Student: The target is Immunity protein 50, from Cytophagales: MEIELEELLSNYVVGDGQISTLKINLDYHDDSKSTTTVELFIRKRAKKDKLEKCKIELQFEKVIEVGISEDFGSSYYSDITLVKQENGSYYFSLDPYGNTGQPHADDNLVITAKSLYIHIEGKKAASDIKS

The starting design is a 94-residue minibinder: MEEELDKELKKLSSISSKLPGGAKRNFEYKRIGDAILLKAQAEADGETESVEIILKPEEQTPENFSKFFDLMKEIFKSYNEKPLNKFKAKKEKQ

Computed backbone of the complex, before any changes:
Amino acid sequence: MEIELEELLSNYVVGDGQISTLKINLDYHDDSKSTTTVELFIRKRAKKDKLEKCKIELQFEKVIEVGISEDFGSSYYSDITLVKQENGSYYFSLDPYGNTGQPHADDNLVITAKSLYIHIEGKKAASDIKS
Amino acid sequence: MEEELDKELKKLSSISSKLPGGAKRNFEYKRIGDAILLKAQAEADGETESVEIILKPEEQTPENFSKFFDLMKEIFKSYNEKPLNKFKAKKEKQ
């Protein structure tokens, strides 16, 4: 199910999640073909302030820049920055400097792109619960 | 267990070759249970060079990530227009 950025930021808790996939494809001859896919395990706000686990896909297209300066010692992250900038591009960081919610020169794991598509994976409920 | 990983890394480094200038560079990090898949690929003029490894939890060390990214840099070096700086990947502008 595709959703808009505003719905993601309003109805989901994207922070304190886990990276499932980071896939980067850069085309140095045609920028319009460069993509980055990020899959995250996050939580959806449900009735009565309950949080339900879900998985999202962030599909970045027409990627402008990717900066990855971290080792990958942990797939867990705490804060994120995800904004549409004044020039219309999207800025995403999985390791932002400070909790400002805005782009910062010291941000790590940064993706900038002209397009962003957000897909929520449907989750089967009780049949997967074991313990 | 580290001996098996060391053999795979040596095998990959001995297979690594100089590609003609590559037009595409691809990287994948994927968690599969407690394991991590790392894949890097360069493609140019119909030819492809790639490395792919899977790191078990005990193999997910800074040293082993560094070894993989060194191999990735060698594969991506065929254009050599901008180096990868501490795992940064930048797209060149024409």
């Amino acid at each position: 199910m595709e959703i808009e950025l505003e719905e993601l930021l309003s109805n989901y808790v994207v922070g304190d999640g886990q990276i499932s996939t980071l896939k980067i494809n850069l085309d140095y001859h045609d920028d319009s073909k460069s993509t980055t896919t990020v899959e995250l395990f996050i939580r959806k706000r449900a009735k009565k302030d309950k949080l339900e686990k879900c998985k999202i896909e962030l599909q970045f297209e027409k990627v402008i820049e990717v900066g990855i300066s971290e080792d990958f010692g942990s797939s867990y992250y705490s804060d994120i920055t995800l904004v549409k900038q004044e020039n219309g591009s999207y800025y995403f960081s999985l390791d932002p400097y400070g909790n400002t919610g805005q782009p910062h020169a010291d941000d790590n794991l940064v993706i900038t792109a002209k397009s962003l598509y957000i897909h929520i994976e449907g989750k089967k409920a009780a049949s997967d619960i074991k313990s | 267990m580290e001996e098996e990983l060391d053999k795979e890394l040596k095998k990959l480094s001995s297979i690594s070759s100089k590609l003609p200038g590559g037009a595409k560079r691809n990287f994948e990090y994927k968690r599969i249970g407690d394991a991590i898949l790392l894949k890097a690929q360069a493609e140019a003029d119909g030819e492809t060079e790639s490395v792919e490894i899977i790191l078990k939890p005990e193999e997910q060390t800074p040293e082993n990530f560094s070894k993989f990214f060194d191999l990735m840099k060698e594969i991506f070096k065929s254009y050599n227009e901008k180096p990868l700086n501490k795992f940064k990947a930048k797209k060149e502008k024409q």

How does it sit?

Tutor: Its first strand pairs with a target strand: binder A23, R25, F27, Y29 and R31 make backbone hydrogen bonds with target Y28, L26, I24, L22 and S20, respectively. Binder Y29, F65 and F69 gather around target F72, while the binder's F87 and K88 meet target I68. All structures here are computed, as is every verdict on whether binding rises, falls or holds; nothing is measured.

Student: We compare each mutant with the best design so far, the reference. What about K30A with F69R?

Tutor: K30, on the first strand, grazes target S20 and T21; F69, on the second helix, rests against target F72. The mutant comes out far behind in the prediction, with no reliable placement. Losing an aromatic partner for F72 could hurt, but either swap may be responsible.

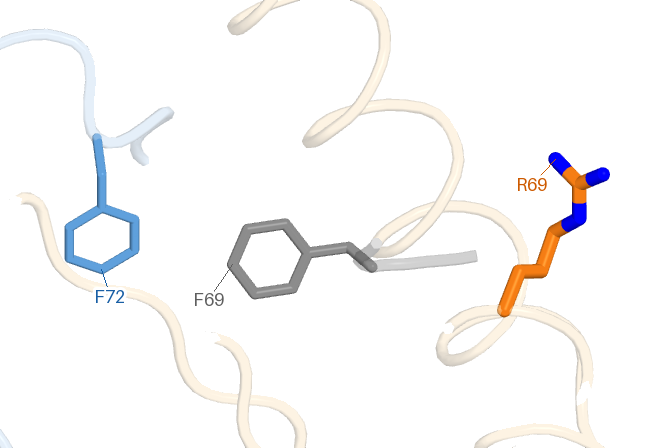
F69R near target F72, overlaid on the reference pose, with the old side chain gray, the new one orange and target residues blue. The close-ups each come from a single predicted structure, whose polar contacts are dashed; the text follows the consensus of the predictions, so the two can differ.

Student: And E28Q alone?

Tutor: Binder E28 lies against target K23. Predicted affinity decreases sharply, and the docking becomes uncertain. Glutamine is similar in size but neutral, so the negative charge beside that lysine probably matters.

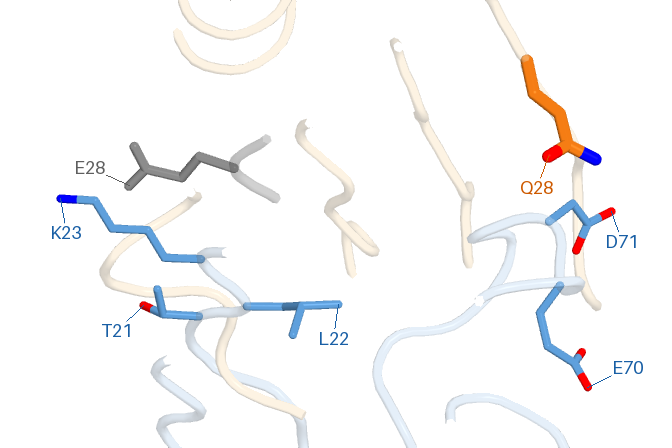
E28Q overlaid on the reference pose, near target T21, L22, K23, E70 and D71.

Student: What happens with F27Y and K86H?

Tutor: F27 packs against its pairing partner, target I24; K86, in a loop, has no lasting contact. This mutant falls behind in the prediction and has no dependable pose. A hydroxyl may suit that greasy spot poorly, though K86H could contribute.

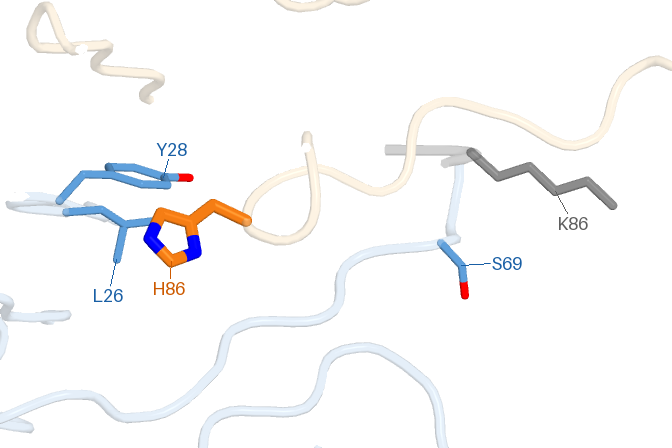
K86H overlaid on the reference pose, with target L26, Y28 and S69.

Student: How about A35S with K91E?

Tutor: Neither A35, on the second strand, nor K91, in a loop, steadily touches the target. Predicted affinity is about unchanged. The pose shifts, but both new residues stay out of contact, which may explain the tolerance.

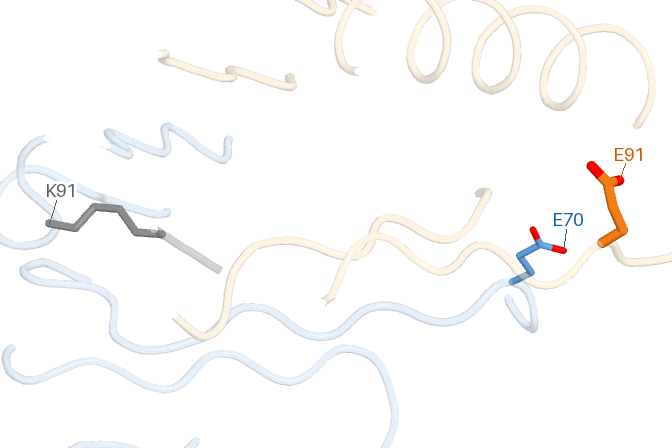
K91E near target E70, with the old binder laid onto the new pose.

Student: What do N26E and Y29L do?

Tutor: N26 leans on target N25, and Y29 on target I19 and F72. Predicted affinity decreases. E26 only brushes target K23, I24 and N25, while L29 keeps the tyrosine's partners. The shifted pose adds contacts elsewhere, including binder F27 with target L22. Looser packing at 26 or a smaller side chain at 29 might outweigh those.

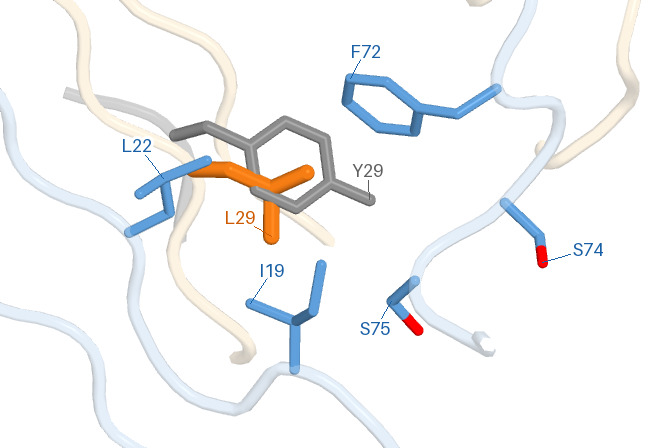
Y29L among target I19, L22, F72, S74 and S75.

Student: And P62Y?

Tutor: P62, in the second helix, makes no regular target contact. The mutant lands far behind in the prediction, without a trustworthy pose. Contacts don't explain this; perhaps proline helps shape the start of that helix.

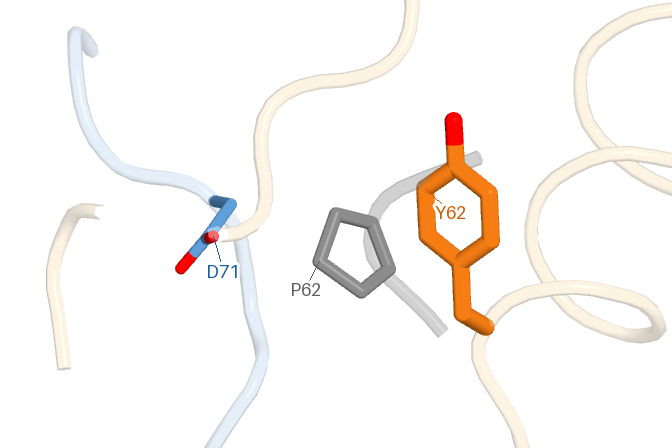
P62Y overlaid on the reference pose, near target D71.

Student: What about K24T with R25W?

Tutor: K24 lies against target D27; R25 pairs with target L26 and rests on target Y28. The pair comes out behind in the prediction. In a shifted pose, W25 keeps the backbone bond and packs against L26 and Y28, but T24 leaves D27 and just skims L26. Removing a positive charge beside D27 is a plausible cause, though not isolated.

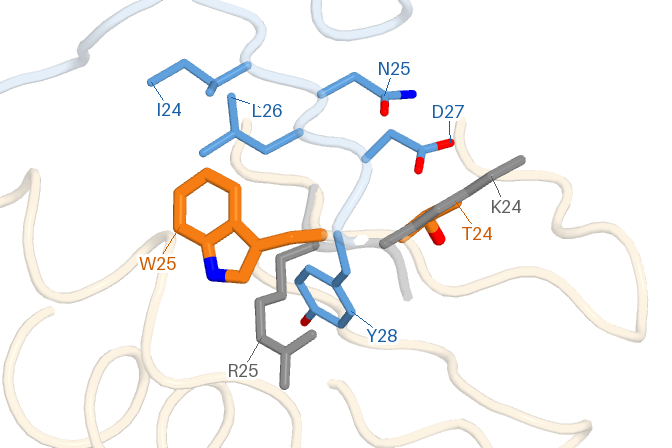
R25W and K24T beside target I24, N25, L26, D27 and Y28.

Student: Suppose we combine R25L and E28D?

Tutor: These replace the binder residues resting on target Y28 and K23, respectively. Predicted affinity drops steeply, and no convincing complex emerges. Aspartate keeps the charge but may be too short for K23; leucine's share is unknown.

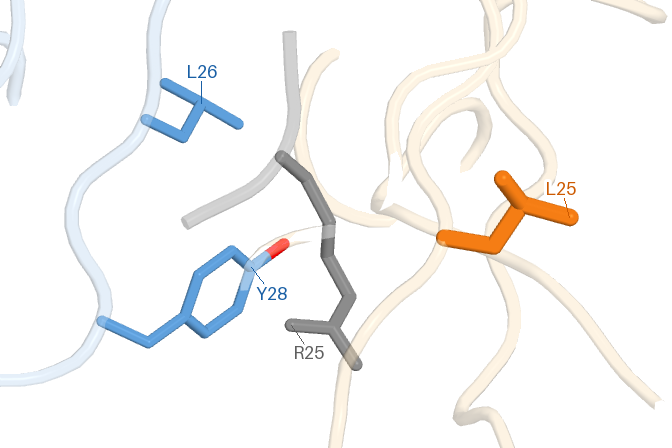
R25L overlaid on the reference pose, with target L26 and Y28.

Student: And E28D with K88Q?

Tutor: Besides E28's contact with target K23, this involves K88, whose backbone bonds to target I68. Again the prediction puts the mutant far behind, its placement unresolved. Glutamine could keep a backbone bond, so suspicion falls on the shared E28D, although it never appears alone.

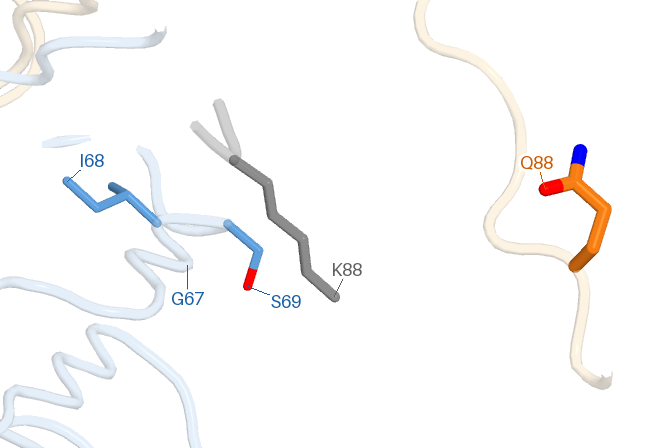
K88Q overlaid on the reference pose, beside target G67, I68 and S69.

Student: What does K30Y do by itself?

Tutor: K30 has only glancing contact with target S20 and T21. Predicted affinity decreases greatly, leaving no credible pose. Such light contact doesn't explain the loss; the lysine might support the binder's fold or charge balance.

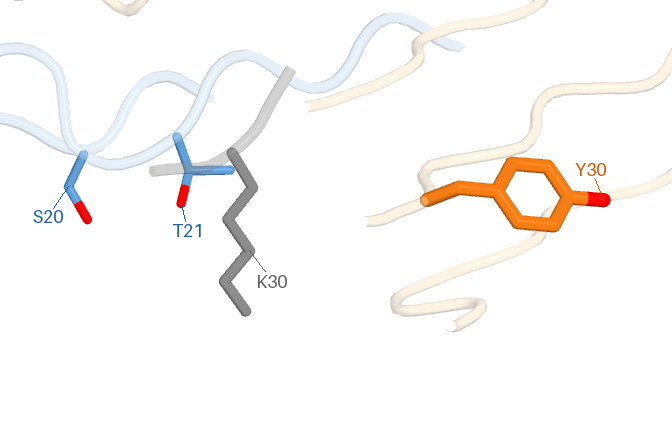
K30Y overlaid on the reference pose, near target S20 and T21.

Student: How does F87A fare?

Tutor: F87 sits against target I68. The mutant trails in the prediction, and its position is uncertain. Alanine probably leaves that hydrophobic side chain poorly covered.

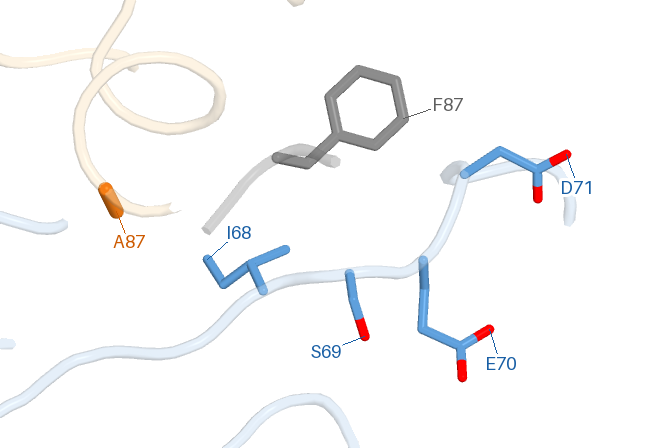
F87A overlaid on the reference pose, with target I68, S69, E70 and D71.

Student: What about R25H with Y79H?

Tutor: R25 contacts target L26 and Y28; Y79, on the second helix, has no stable target partner. The prediction is roughly level. As the pose shifts, H25 keeps the pairing and packing and adds a hydrogen bond to Y28, while H79 stays clear. Arginine therefore seems replaceable here.

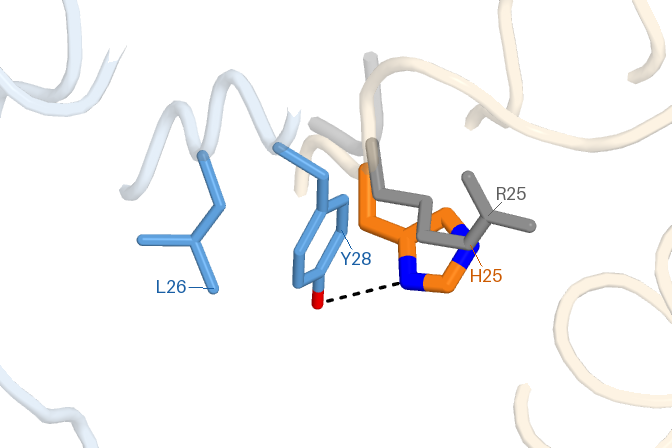
R25H beside target L26 and Y28.

Student: And F69Y?

Tutor: F69 rests on target F72. This mutant comes out ahead in the prediction and becomes the reference. Y69 packs against target D71 and F72 and hydrogen-bonds to F72's backbone. The pose adjusts, letting binder Y29 bond to the backbone of target G73 and S75. Tyrosine likely works by keeping the ring while offering a hydroxyl to the loop's backbone.

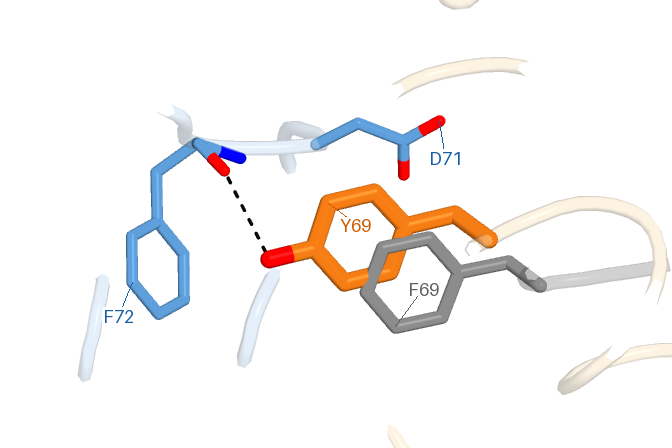
F69Y with target D71 and F72.

Student: With Y69 in place, what does I15K do?

Tutor: I15, in the first helix, has no persistent target contact. Predicted affinity falls heavily, with no well-defined docking. No lost contact accounts for it; a charge may disrupt hydrophobic packing within the binder.

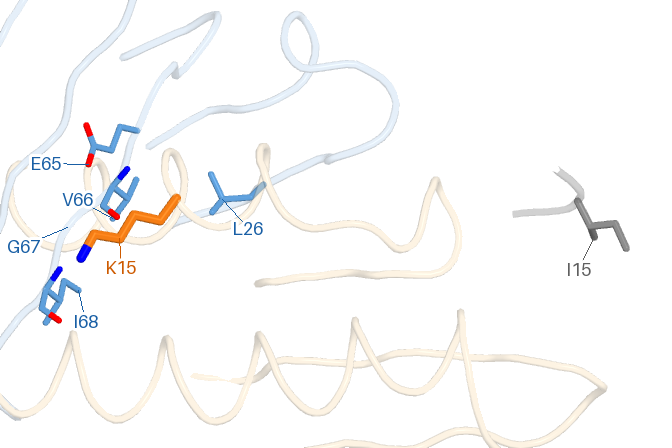
I15K overlaid on the reference pose, near target L26, E65, V66, G67 and I68.

Student: How about R31Q with K90L?

Tutor: R31 now packs against target Q18 and S75, hydrogen-bonds to S75 and pairs with S20. K90, in a loop, touches target S69 and D106. Predicted affinity holds about steady, so the reference stays. Q31 keeps the pairing and hydrogen-bonds to Q18 and S75, while L90 loses contact. In the shifted pose, binder F27 gains target I68, but F87 loses target I24 and V66. Gains and losses may cancel.

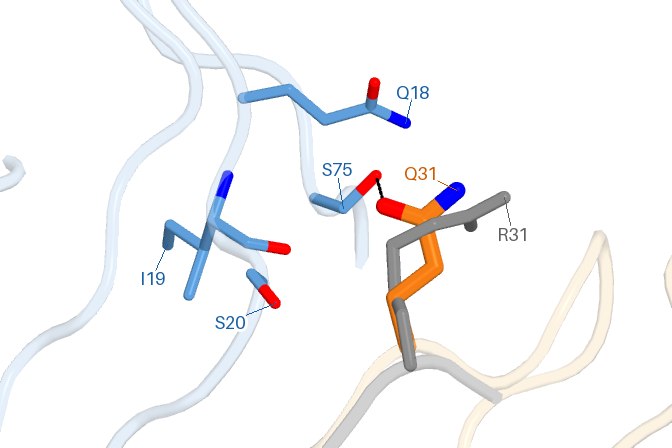
R31Q among target Q18, I19, S20 and S75.

Student: And K30E?

Tutor: K30 still only skirts target S20 and T21. The mutant ends up far behind in the prediction, with no settled pose. Every replacement at 30 has accompanied a large loss, suggesting a role for lysine that its contacts don't reveal.

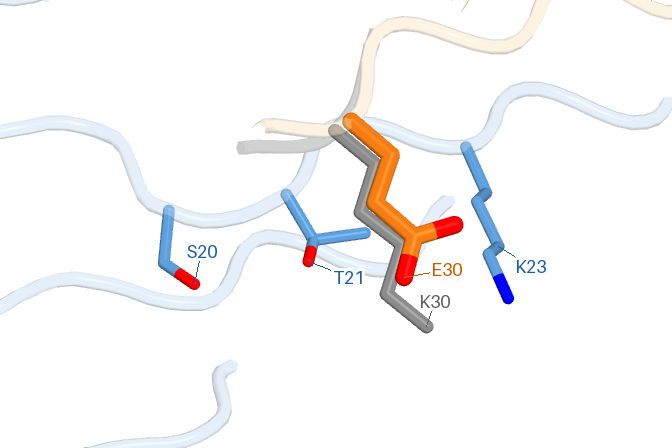
K30E overlaid on the reference pose, with target S20, T21 and K23.

Student: What about A23Y with F65R?

Tutor: A23 pairs with target Y28 through the backbone, and F65, on the second helix, now lies against target G73. Predicted affinity increases, making this the reference. Y23 adds packing against Y28. R65 retains G73 and forms a salt bridge with target D71, also bonding to its backbone. As the pose shifts, Y69 bonds to that backbone too, while Y29 loses its bonds to G73 and S75. Both aromatic packing and charge pairing could help; their shares can't be separated.

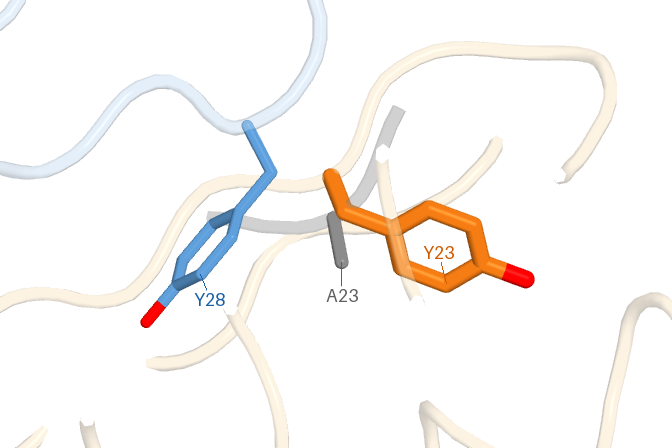
A23Y beside target Y28.

Student: And S14K with L19F on top of that?

Tutor: Neither S14, in the first helix, nor L19, in a loop, holds a target contact. The mutant moves ahead in the prediction and becomes the reference. The pose shifts, and F19 makes a backbone hydrogen bond to target H29, while K14 stays out of contact. The swaps may reposition the loop, but the contacts say little about which helps.

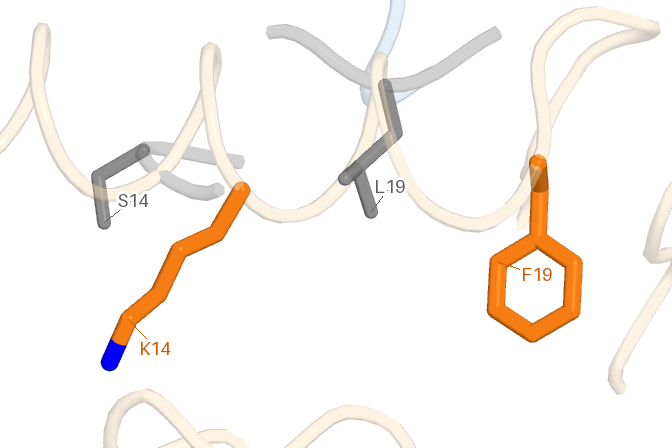
L19F and S14K, with the old binder laid onto the new pose and no target residue close enough to draw.

Student: Which design is best overall?

Tutor: That last one, carrying S14K, L19F, A23Y, F65R and F69Y: MEEELDKELKKLSKISSKFPGGYKRNFEYKRIGDAILLKAQAEADGETESVEIILKPEEQTPENRSKFYDLMKEIFKSYNEKPLNKFKAKKEKQ

It comes out far ahead of the start in the prediction, with a confidently modelled interface.

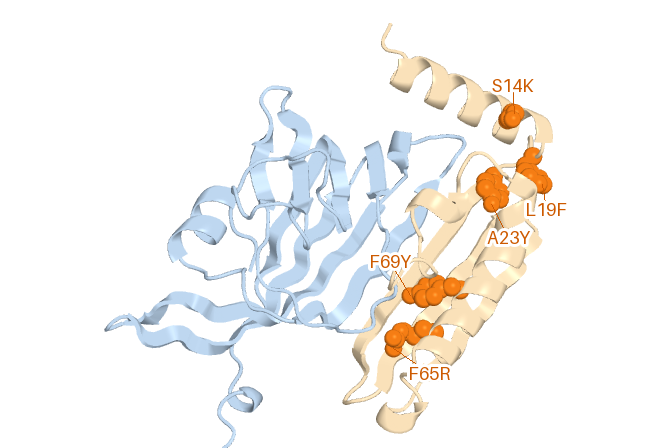
The final complex, target pale blue and binder pale orange, with side chains that differ from the start as orange spheres.

Student: So what does this target want from a binder?

Tutor: The predictions favor a strand, binder 23 to 31, paired along target S20 to Y28. It carries glutamate at 28 beside target K23, lysine at 30 and, less certainly, lysine at 24 beside target D27 and asparagine at 26. They favor aromatics at binder 27, 29 and 87 against the target's hydrophobic I19, I24 and F72, with binder 88 backbone-bonded to target I68.

The target's D71 loop suits tyrosine at binder 69, the one gain isolated to a single swap. Arginine at 65 for target D71 and tyrosine at 23 for target Y28 are favored together, as are K14 and F19. Binder 25 and 31 appear to accept some other polar side chains.

The predictions argue against neutralizing or probably shortening E28, replacing K30, or shrinking F87. They also disfavor I15K and P62Y, so a binder position without steady target contact isn't necessarily free to change.